# Shaping a helical minibinder against a DUF1553 domain

An arginine stands beside a strip of hydrophobic side chains on the mostly helical surface of a bacterial DUF1553 domain-containing protein. This surface was the target for a 78-residue minibinder. All structures and binding effects described here came from computation rather than experiment.

Target sequence: MREGGPTPEDRIVFAFRIATARRPDSHELAVLVKAFRKRLEAYRRDADAAQNLVSVGEAPRDSSLDVVELAAYTIVANIILNLDETITKS

Starting binder: SNEYKFLIAILKILEKLLKILEKIHKKVKKLVKKNPKHRRILIIIIHYLITAIDTTDVLIDLVKGPIKEVAEEEEKNQ

Backbone model:
């Protein structure tokens, strides 16, 4: 996931595929990218909140990702898991 | 139509839930500042609140597509 500096779209598609075993359609992807960008901006305005999430959670401490970006991707990954459980029952 | 009314009802419920979750989130953030002793568990609660808020926001956006489609289909049937 960290190879070559992938776009938010690429990372979200990968996470969605891992969670659901399918690709998101263009509408699903647009909504998830919007959610990522909104949360990213919120953490930029409250970096203490992003640091708190990383320091308490299970995120890798030696990650090369910016703390704000890591926190925002963590939220989006959890959104995808919540949607998968609602939409895809198995 | 019944389909349109159903989808609008779902949207309204999600919007009310979002407002409630945002209010709870603000209150818990204040508790973190006032309760350093329980900071760790309150931060975990905040993480789940943020996740719930953003999931609800995504669901609102996802419901708006079907609402638009149903409204357009009913307009054509007039």
């Amino acid at each position: 996931m960290r190879e070559g500096g992938p776009t938010p779209e690429d990372r979200i598609v990968f996470a969605f595929r891992i969670a659901t075993a399918r690709r998101p359609d263009s509408h699903e992807l647009a909504v998830l990218v919007k959610a990522f960008r909104k949360r990213l901006e919120a953490y930029r305005r409250d970096a203490d909140a992003a640091q708190n999430l990383v320091s308490v959670g299970e995120a890798p401490r030696d990650s090369s990702l910016d703390v704000v970006e890591l926190a925002a991707y963590t939220i989006v990954a959890n959104i995808i898991l919540n949607l998968d459980e609602t939409i895809t029952k198995s | 139509s019944n389909e349109y009314k159903f989808l609008i009802a779902i949207l309204k419920i999600l919007e009310k839930l979002l407002k409630i979750l945002e209010k709870i989130h603000k209150k818990v953030k204040k508790l973190v500042k006032k309760n350093p002793k329980h900071r760790r568990i309150l931060i975990i609660i905040i993480h789940y609140l943020i996740t719930a808020i953003d999931t609800t926001d995504v669901l609102i956006d996802l419901v708006k597509g079907p609402i638009k489609e149903v409204a357009e289909e009913e307009e054509k049937n007039q």

The binder's second helix supplied nearly all of the starting interface. Its D54 formed a salt bridge with that arginine, target R39, while its V58 rested against target V31, I79 and L83. Each mutant was made from the running best and compared with it. Substitutions always refer to the binder and lay in its second helix unless stated otherwise.

## 1. K29N + I44F + T55Y + L62T

The K29N + I44F + T55Y + L62T mutant was a poorer predicted binder than the starting design. In the binder's first helix, K29N removed a salt bridge to target D46. F44 only grazed target V56, and the smaller T62 loosened the contact with target V31. Y55 exchanged a hydrogen bond to target N82 for one to T86 and lay against I79, N82 and L83. The losses may have outweighed this added packing, but the substitutions could not be judged separately.

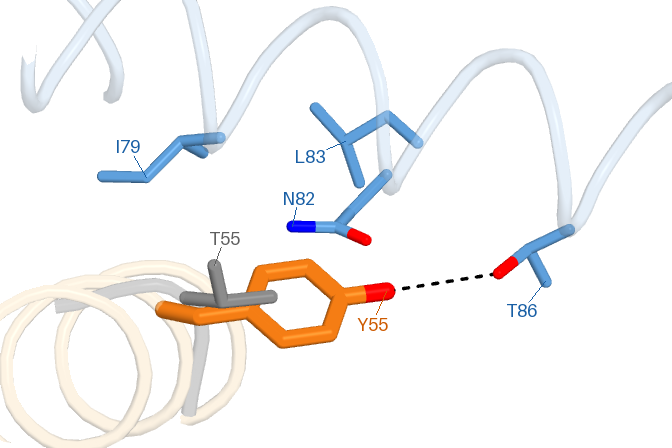
T55Y is shown with target I79, N82, L83 and T86, with the old side chain in gray, the new one in orange and target residues in blue. Only one of the repeated predictions is pictured each time, with dashes for its possible hydrogen bonds; the text counts only contacts that most of the models share.

## 2. D54S

D54S was predicted to impair binding. The aspartate had paired with target R39 and packed against I75 and I79, whereas serine kept only the I79 contact. Being shorter and uncharged, serine probably could neither balance the arginine nor fill the space beside it.

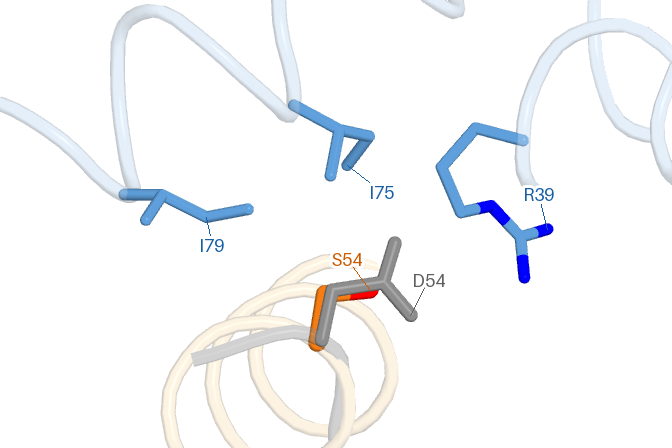
D54S is shown with target R39, I75 and I79.

## 3. I43E + V58K

With I43E + V58K, the design was expected to be a much weaker binder. No reliable binding arrangement emerged, so the new contacts were unknown. Binder I43 had rested on target N52 and V56, and binder V58 on target V31, I79 and L83. Burying a charge against nonpolar groups costs it its hydration, a plausible penalty at either position.

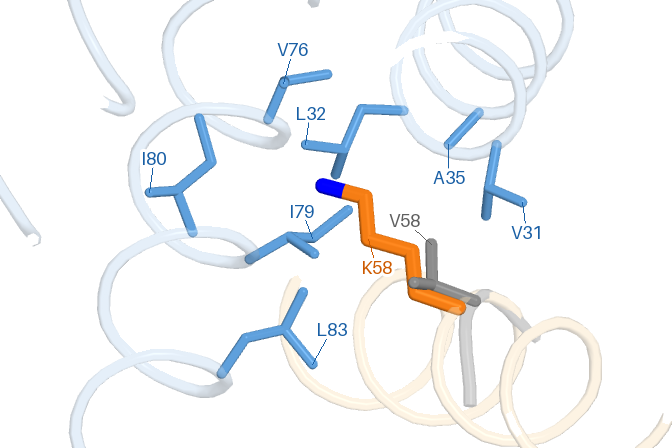
V58K, laid onto the earlier design's pose, is shown with target V31, L32, A35, V76, I79, I80 and L83.

## 4. R40D + D54E + D57E + L62A

R40D + D54E + D57E + L62A gave a far poorer predicted binder. Its placement on the target was also uncertain. The substitutions reversed a charge near target S55 and V56, lengthened the acidic partners of target R39 and K38, and trimmed away much of the leucine that covered target V31. Glutamate keeps aspartate's charge but carries it farther out, which might not have suited the close packing at binder position 54. The cause was not isolated.

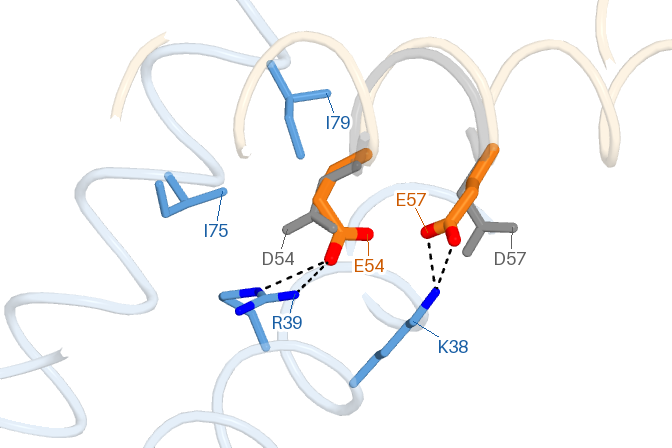
D54E and D57E are shown with target K38, R39, I75 and I79.

## 5. I50T

I50T left predicted binding about the same. Threonine retained the contacts with target R39 and I75 but lost the one with Y43. A smaller branched side chain apparently sufficed here, although the running best kept its isoleucine.

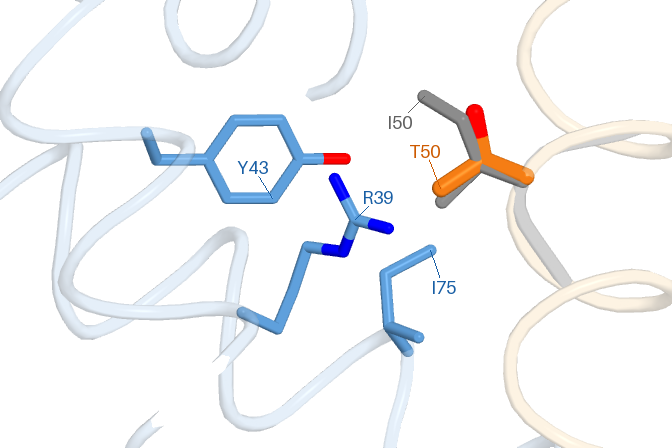
I50T is shown with target R39, Y43 and I75.

## 6. I43V + I44Q + D57E + L62K

The combination I43V + I44Q + D57E + L62K was expected to be a weaker binder. The model could not place it with confidence. Previously, the binder's I43 and I44 had covered target V56, its D57 had paired with target K38, and its L62 had met target V31. Smaller or more polar side chains may have weakened the hydrophobic packing at both ends of the interface.

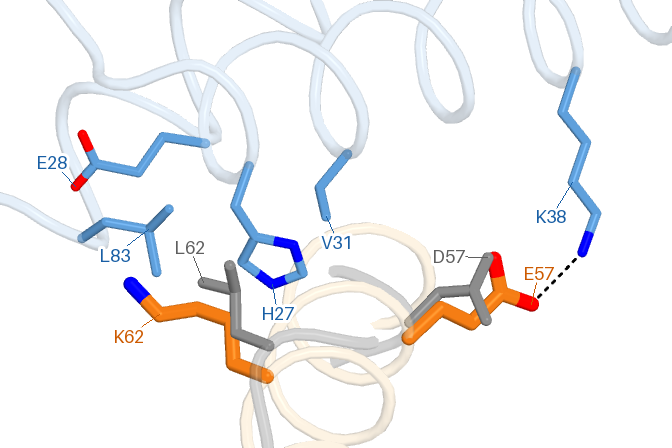
L62K and D57E are shown with target H27, E28, V31, K38 and L83.

## 7. L59M

Predicted binding was essentially unchanged by L59M. Methionine lay against target L83 just as leucine had, consistent with one hydrophobic side chain standing in for another of similar size. The starting design remained the running best.

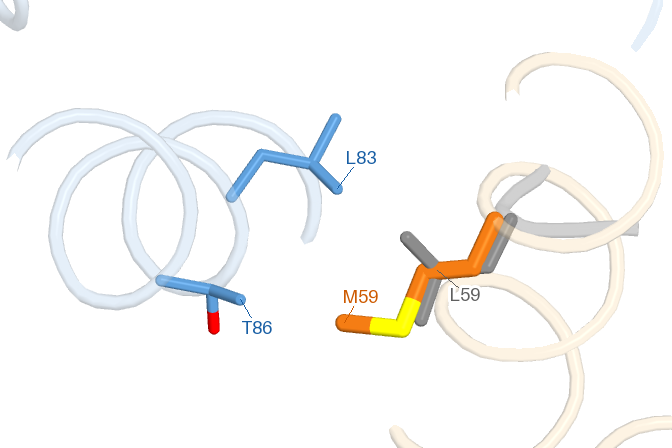
L59M is shown with target L83 and T86.

## 8. I50V + D57Q + D61N + L62M

I50V + D57Q + D61N + L62M was predicted to impair binding. Replacing the binder's aspartates with neutral amides removed the salt bridges to target K38 and K34, although N61 still touched target V31. V50 kept target R39 and I75 but lost Y43, while M62 reached target E28 as well as V31. Since I50T had given up the same Y43 contact without evident cost, the missing charge pairs were the likelier explanation.

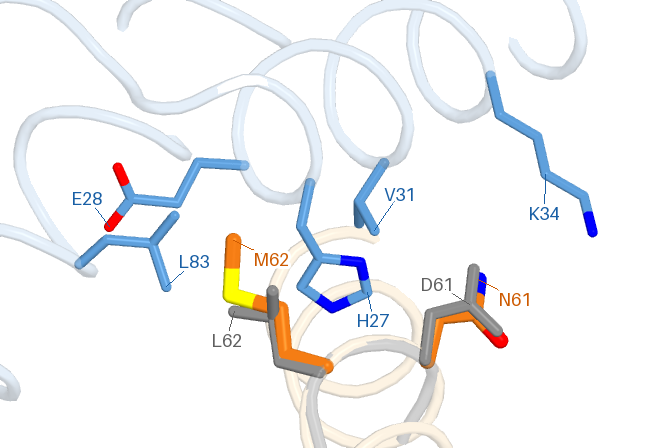
L62M and D61N are shown with target H27, E28, V31, K34 and L83.

## 9. L59R

L59R produced a better predicted binder. Arginine preserved the packing on target L83 and added a hydrogen bond to the backbone of target N82. Its hydrocarbon stem can do some of leucine's work while its tip donates hydrogen bonds. Methionine had offered packing alone, so the polar contact plausibly explained the gain. This mutant became the running best.

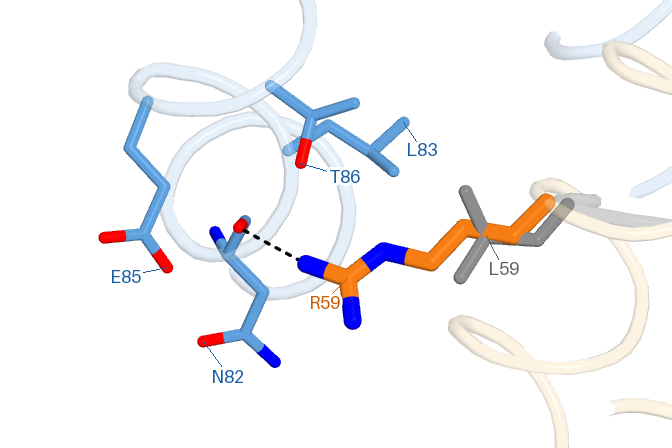
L59R is shown with target N82, L83, E85 and T86.

## 10. H47N + I50T

Adding H47N + I50T was predicted to improve binding. The contacts did not reveal why: before and after, binder position 47 touched target L53, and position 50 touched target R39 and I75. The earlier indifference to I50T hinted that the compact asparagine mattered, but H47N was never tested alone. Both substitutions joined L59R in the running best.

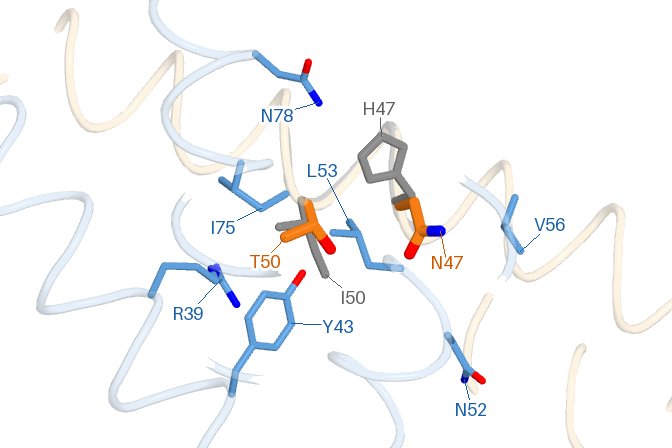
I50T and H47N are shown with target R39, Y43, N52, L53, V56, I75 and N78.

## 11. T51I + D57E

T51I + D57E made little difference to predicted binding. Isoleucine added target I75 to threonine's contact with N78, and E57 maintained the salt bridge to target K38. Elsewhere, the binder's own R39 lost its hydrogen bond to target N52, possibly offsetting the extra packing. The pair was not carried forward.

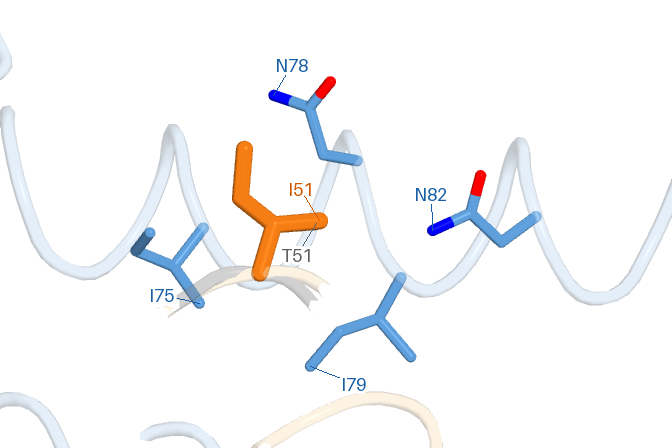
T51I is shown with target I75, N78, I79 and N82.

## 12. I43Y + N47Y + D57Q + D61E

The I43Y + N47Y + D57Q + D61E mutant was expected to be a weaker binder. Y43 added a hydrogen bond to target N52, and Y47 reached beyond target L53 to touch V56 and hydrogen-bond with N78. However, Q57 lost the salt bridge to target K38. E61 stayed on target V31 but traded its bridge to K34 for a backbone hydrogen bond with H27. Binder R39 also let go of target N52. As in mutant 8, new neutral contacts seemed not to compensate for leaving the target's lysines unpaired.

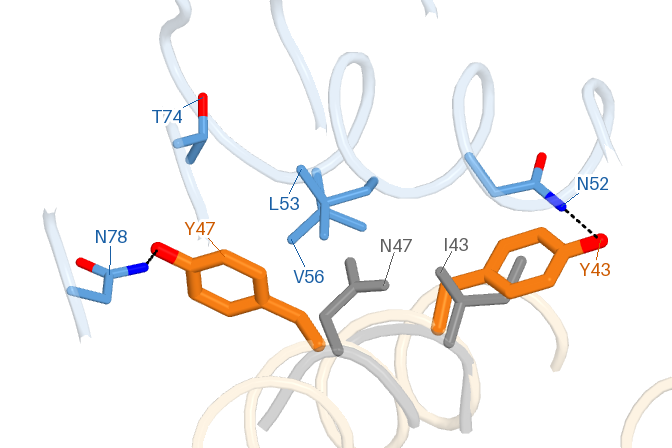
N47Y and I43Y are shown with target N52, L53, V56, T74 and N78.

## 13. R39F + R40N + D61F + L62M

R39F + R40N + D61F + L62M was predicted to impair binding severely. Binder F39 could not keep arginine's hydrogen bond to target N52, and N40 lost a marginal contact with target V56. F61 lay against target H27 and V31 but offered K34 no charge partner. Binder L62 had contacted target E28, V31 and L83 in the running best, whereas M62 kept only E28. A hydrogen bond from binder R59 to target T86 also disappeared. Losses at both ends of the interface may together have accounted for the large decline.

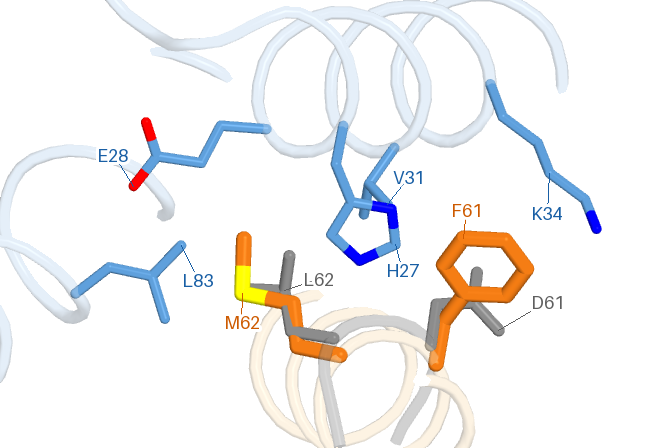
L62M and D61F are shown with target H27, E28, V31, K34 and L83.

## 14. I20K + T51I

With I20K + T51I, predicted binding stayed roughly level. Position 20, in the binder's first helix, made no lasting target contact as either residue. I51 again added target I75 to its contact with N78, and binder R39 again lost its hydrogen bond to target N52. The running best was retained.

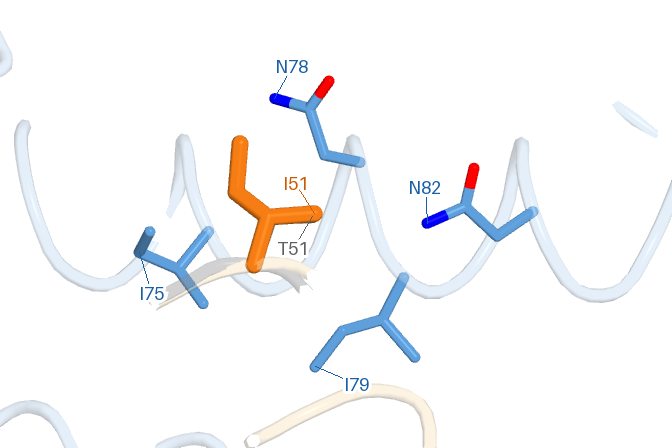
T51I is shown with target I75, N78, I79 and N82.

## 15. R40L + I44R + T51I + E72A

The R40L + I44R + T51I + E72A mutant was expected to be a stronger binder. L40 settled against target V56, which arginine had only brushed. R44 maintained isoleucine's contact with that valine, and binder I43 regained contact with it. I51 touched target I75 and N78 as in earlier mutants, while position 72 had no stable target contact before or after. Because T51I had brought no net gain in other combinations, fuller coverage of V56 was a reasonable, though unproven, explanation. All four substitutions entered the running best.

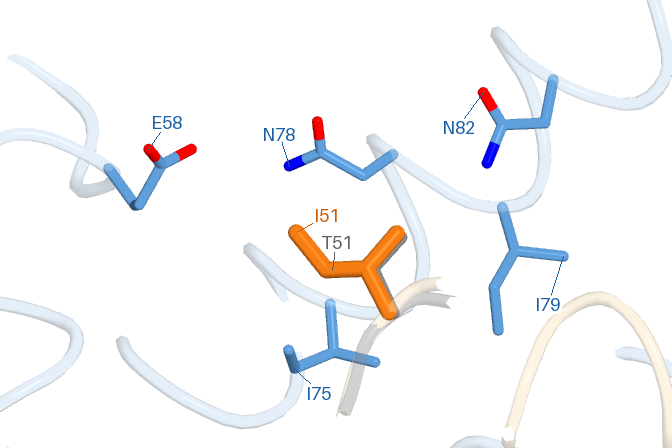
T51I is shown with target E58, I75, N78, I79 and N82.

## 16. D57E

D57E had no appreciable effect on predicted binding. Glutamate formed the same salt bridge to target K38, suggesting that the flexible lysine could accommodate either length of acid. The running best kept its aspartate.

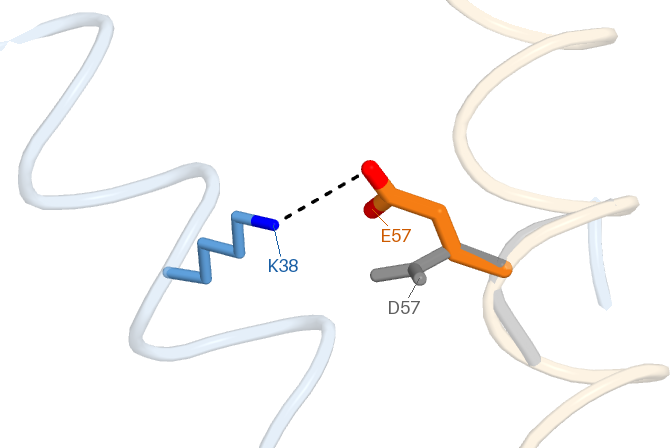
D57E is shown with target K38.

## The resulting design and the target's preferences

Mutant 15 was the best design overall, carrying R40L + I44R + H47N + I50T + T51I + L59R + E72A. It was a far better predicted binder than the starting design, and its interface was modelled with confidence.

Final binder: SNEYKFLIAILKILEKLLKILEKIHKKVKKLVKKNPKHRLILIRIINYLTIAIDTTDVRIDLVKGPIKEVAAEEEKNQ

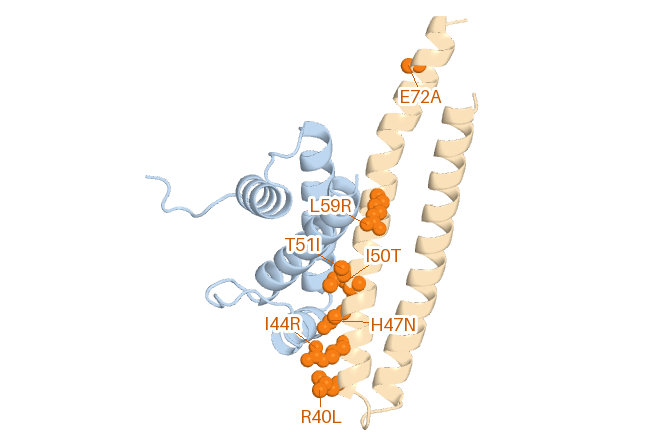
The final complex is shown with the target in pale blue, the binder in pale orange and the side chains that differ from the start as orange spheres.

The predictions favored a helix that combined hydrophobic packing with acids facing the target's basic residues. Binder D54, paired with target R39 beside I75 and I79, was best left as aspartate. Position 57 accepted either acid opposite target K38, and D61 complemented target K34. Every mutant that removed one of these charges fared worse, although only D54S tested such a loss alone.

Around target V31 and L83, the predictions favored hydrophobic V58 and L62 on the binder, with R59 both packing on L83 and bonding to the backbone of N82. Binder T55 also hydrogen-bonded to target N82. In the middle, binder T50 and I51 covered target I75, with either threonine or isoleucine tolerated at each position. At the other end, binder L40, I43 and R44 gathered around target V56, and the compact N47 touched target L53 and, in the final model, hydrogen-bonded to the backbone of N52.

The changes to avoid, according to the predictions, were uncharged replacements for the interface acids and, on the weaker evidence of combined substitutions, charges at binder positions 43, 58 or 62 and smaller side chains at 62. Every mutant that introduced a tyrosine or phenylalanine was also a poorer predicted binder, so extra contacts from large rings did not by themselves make a better design.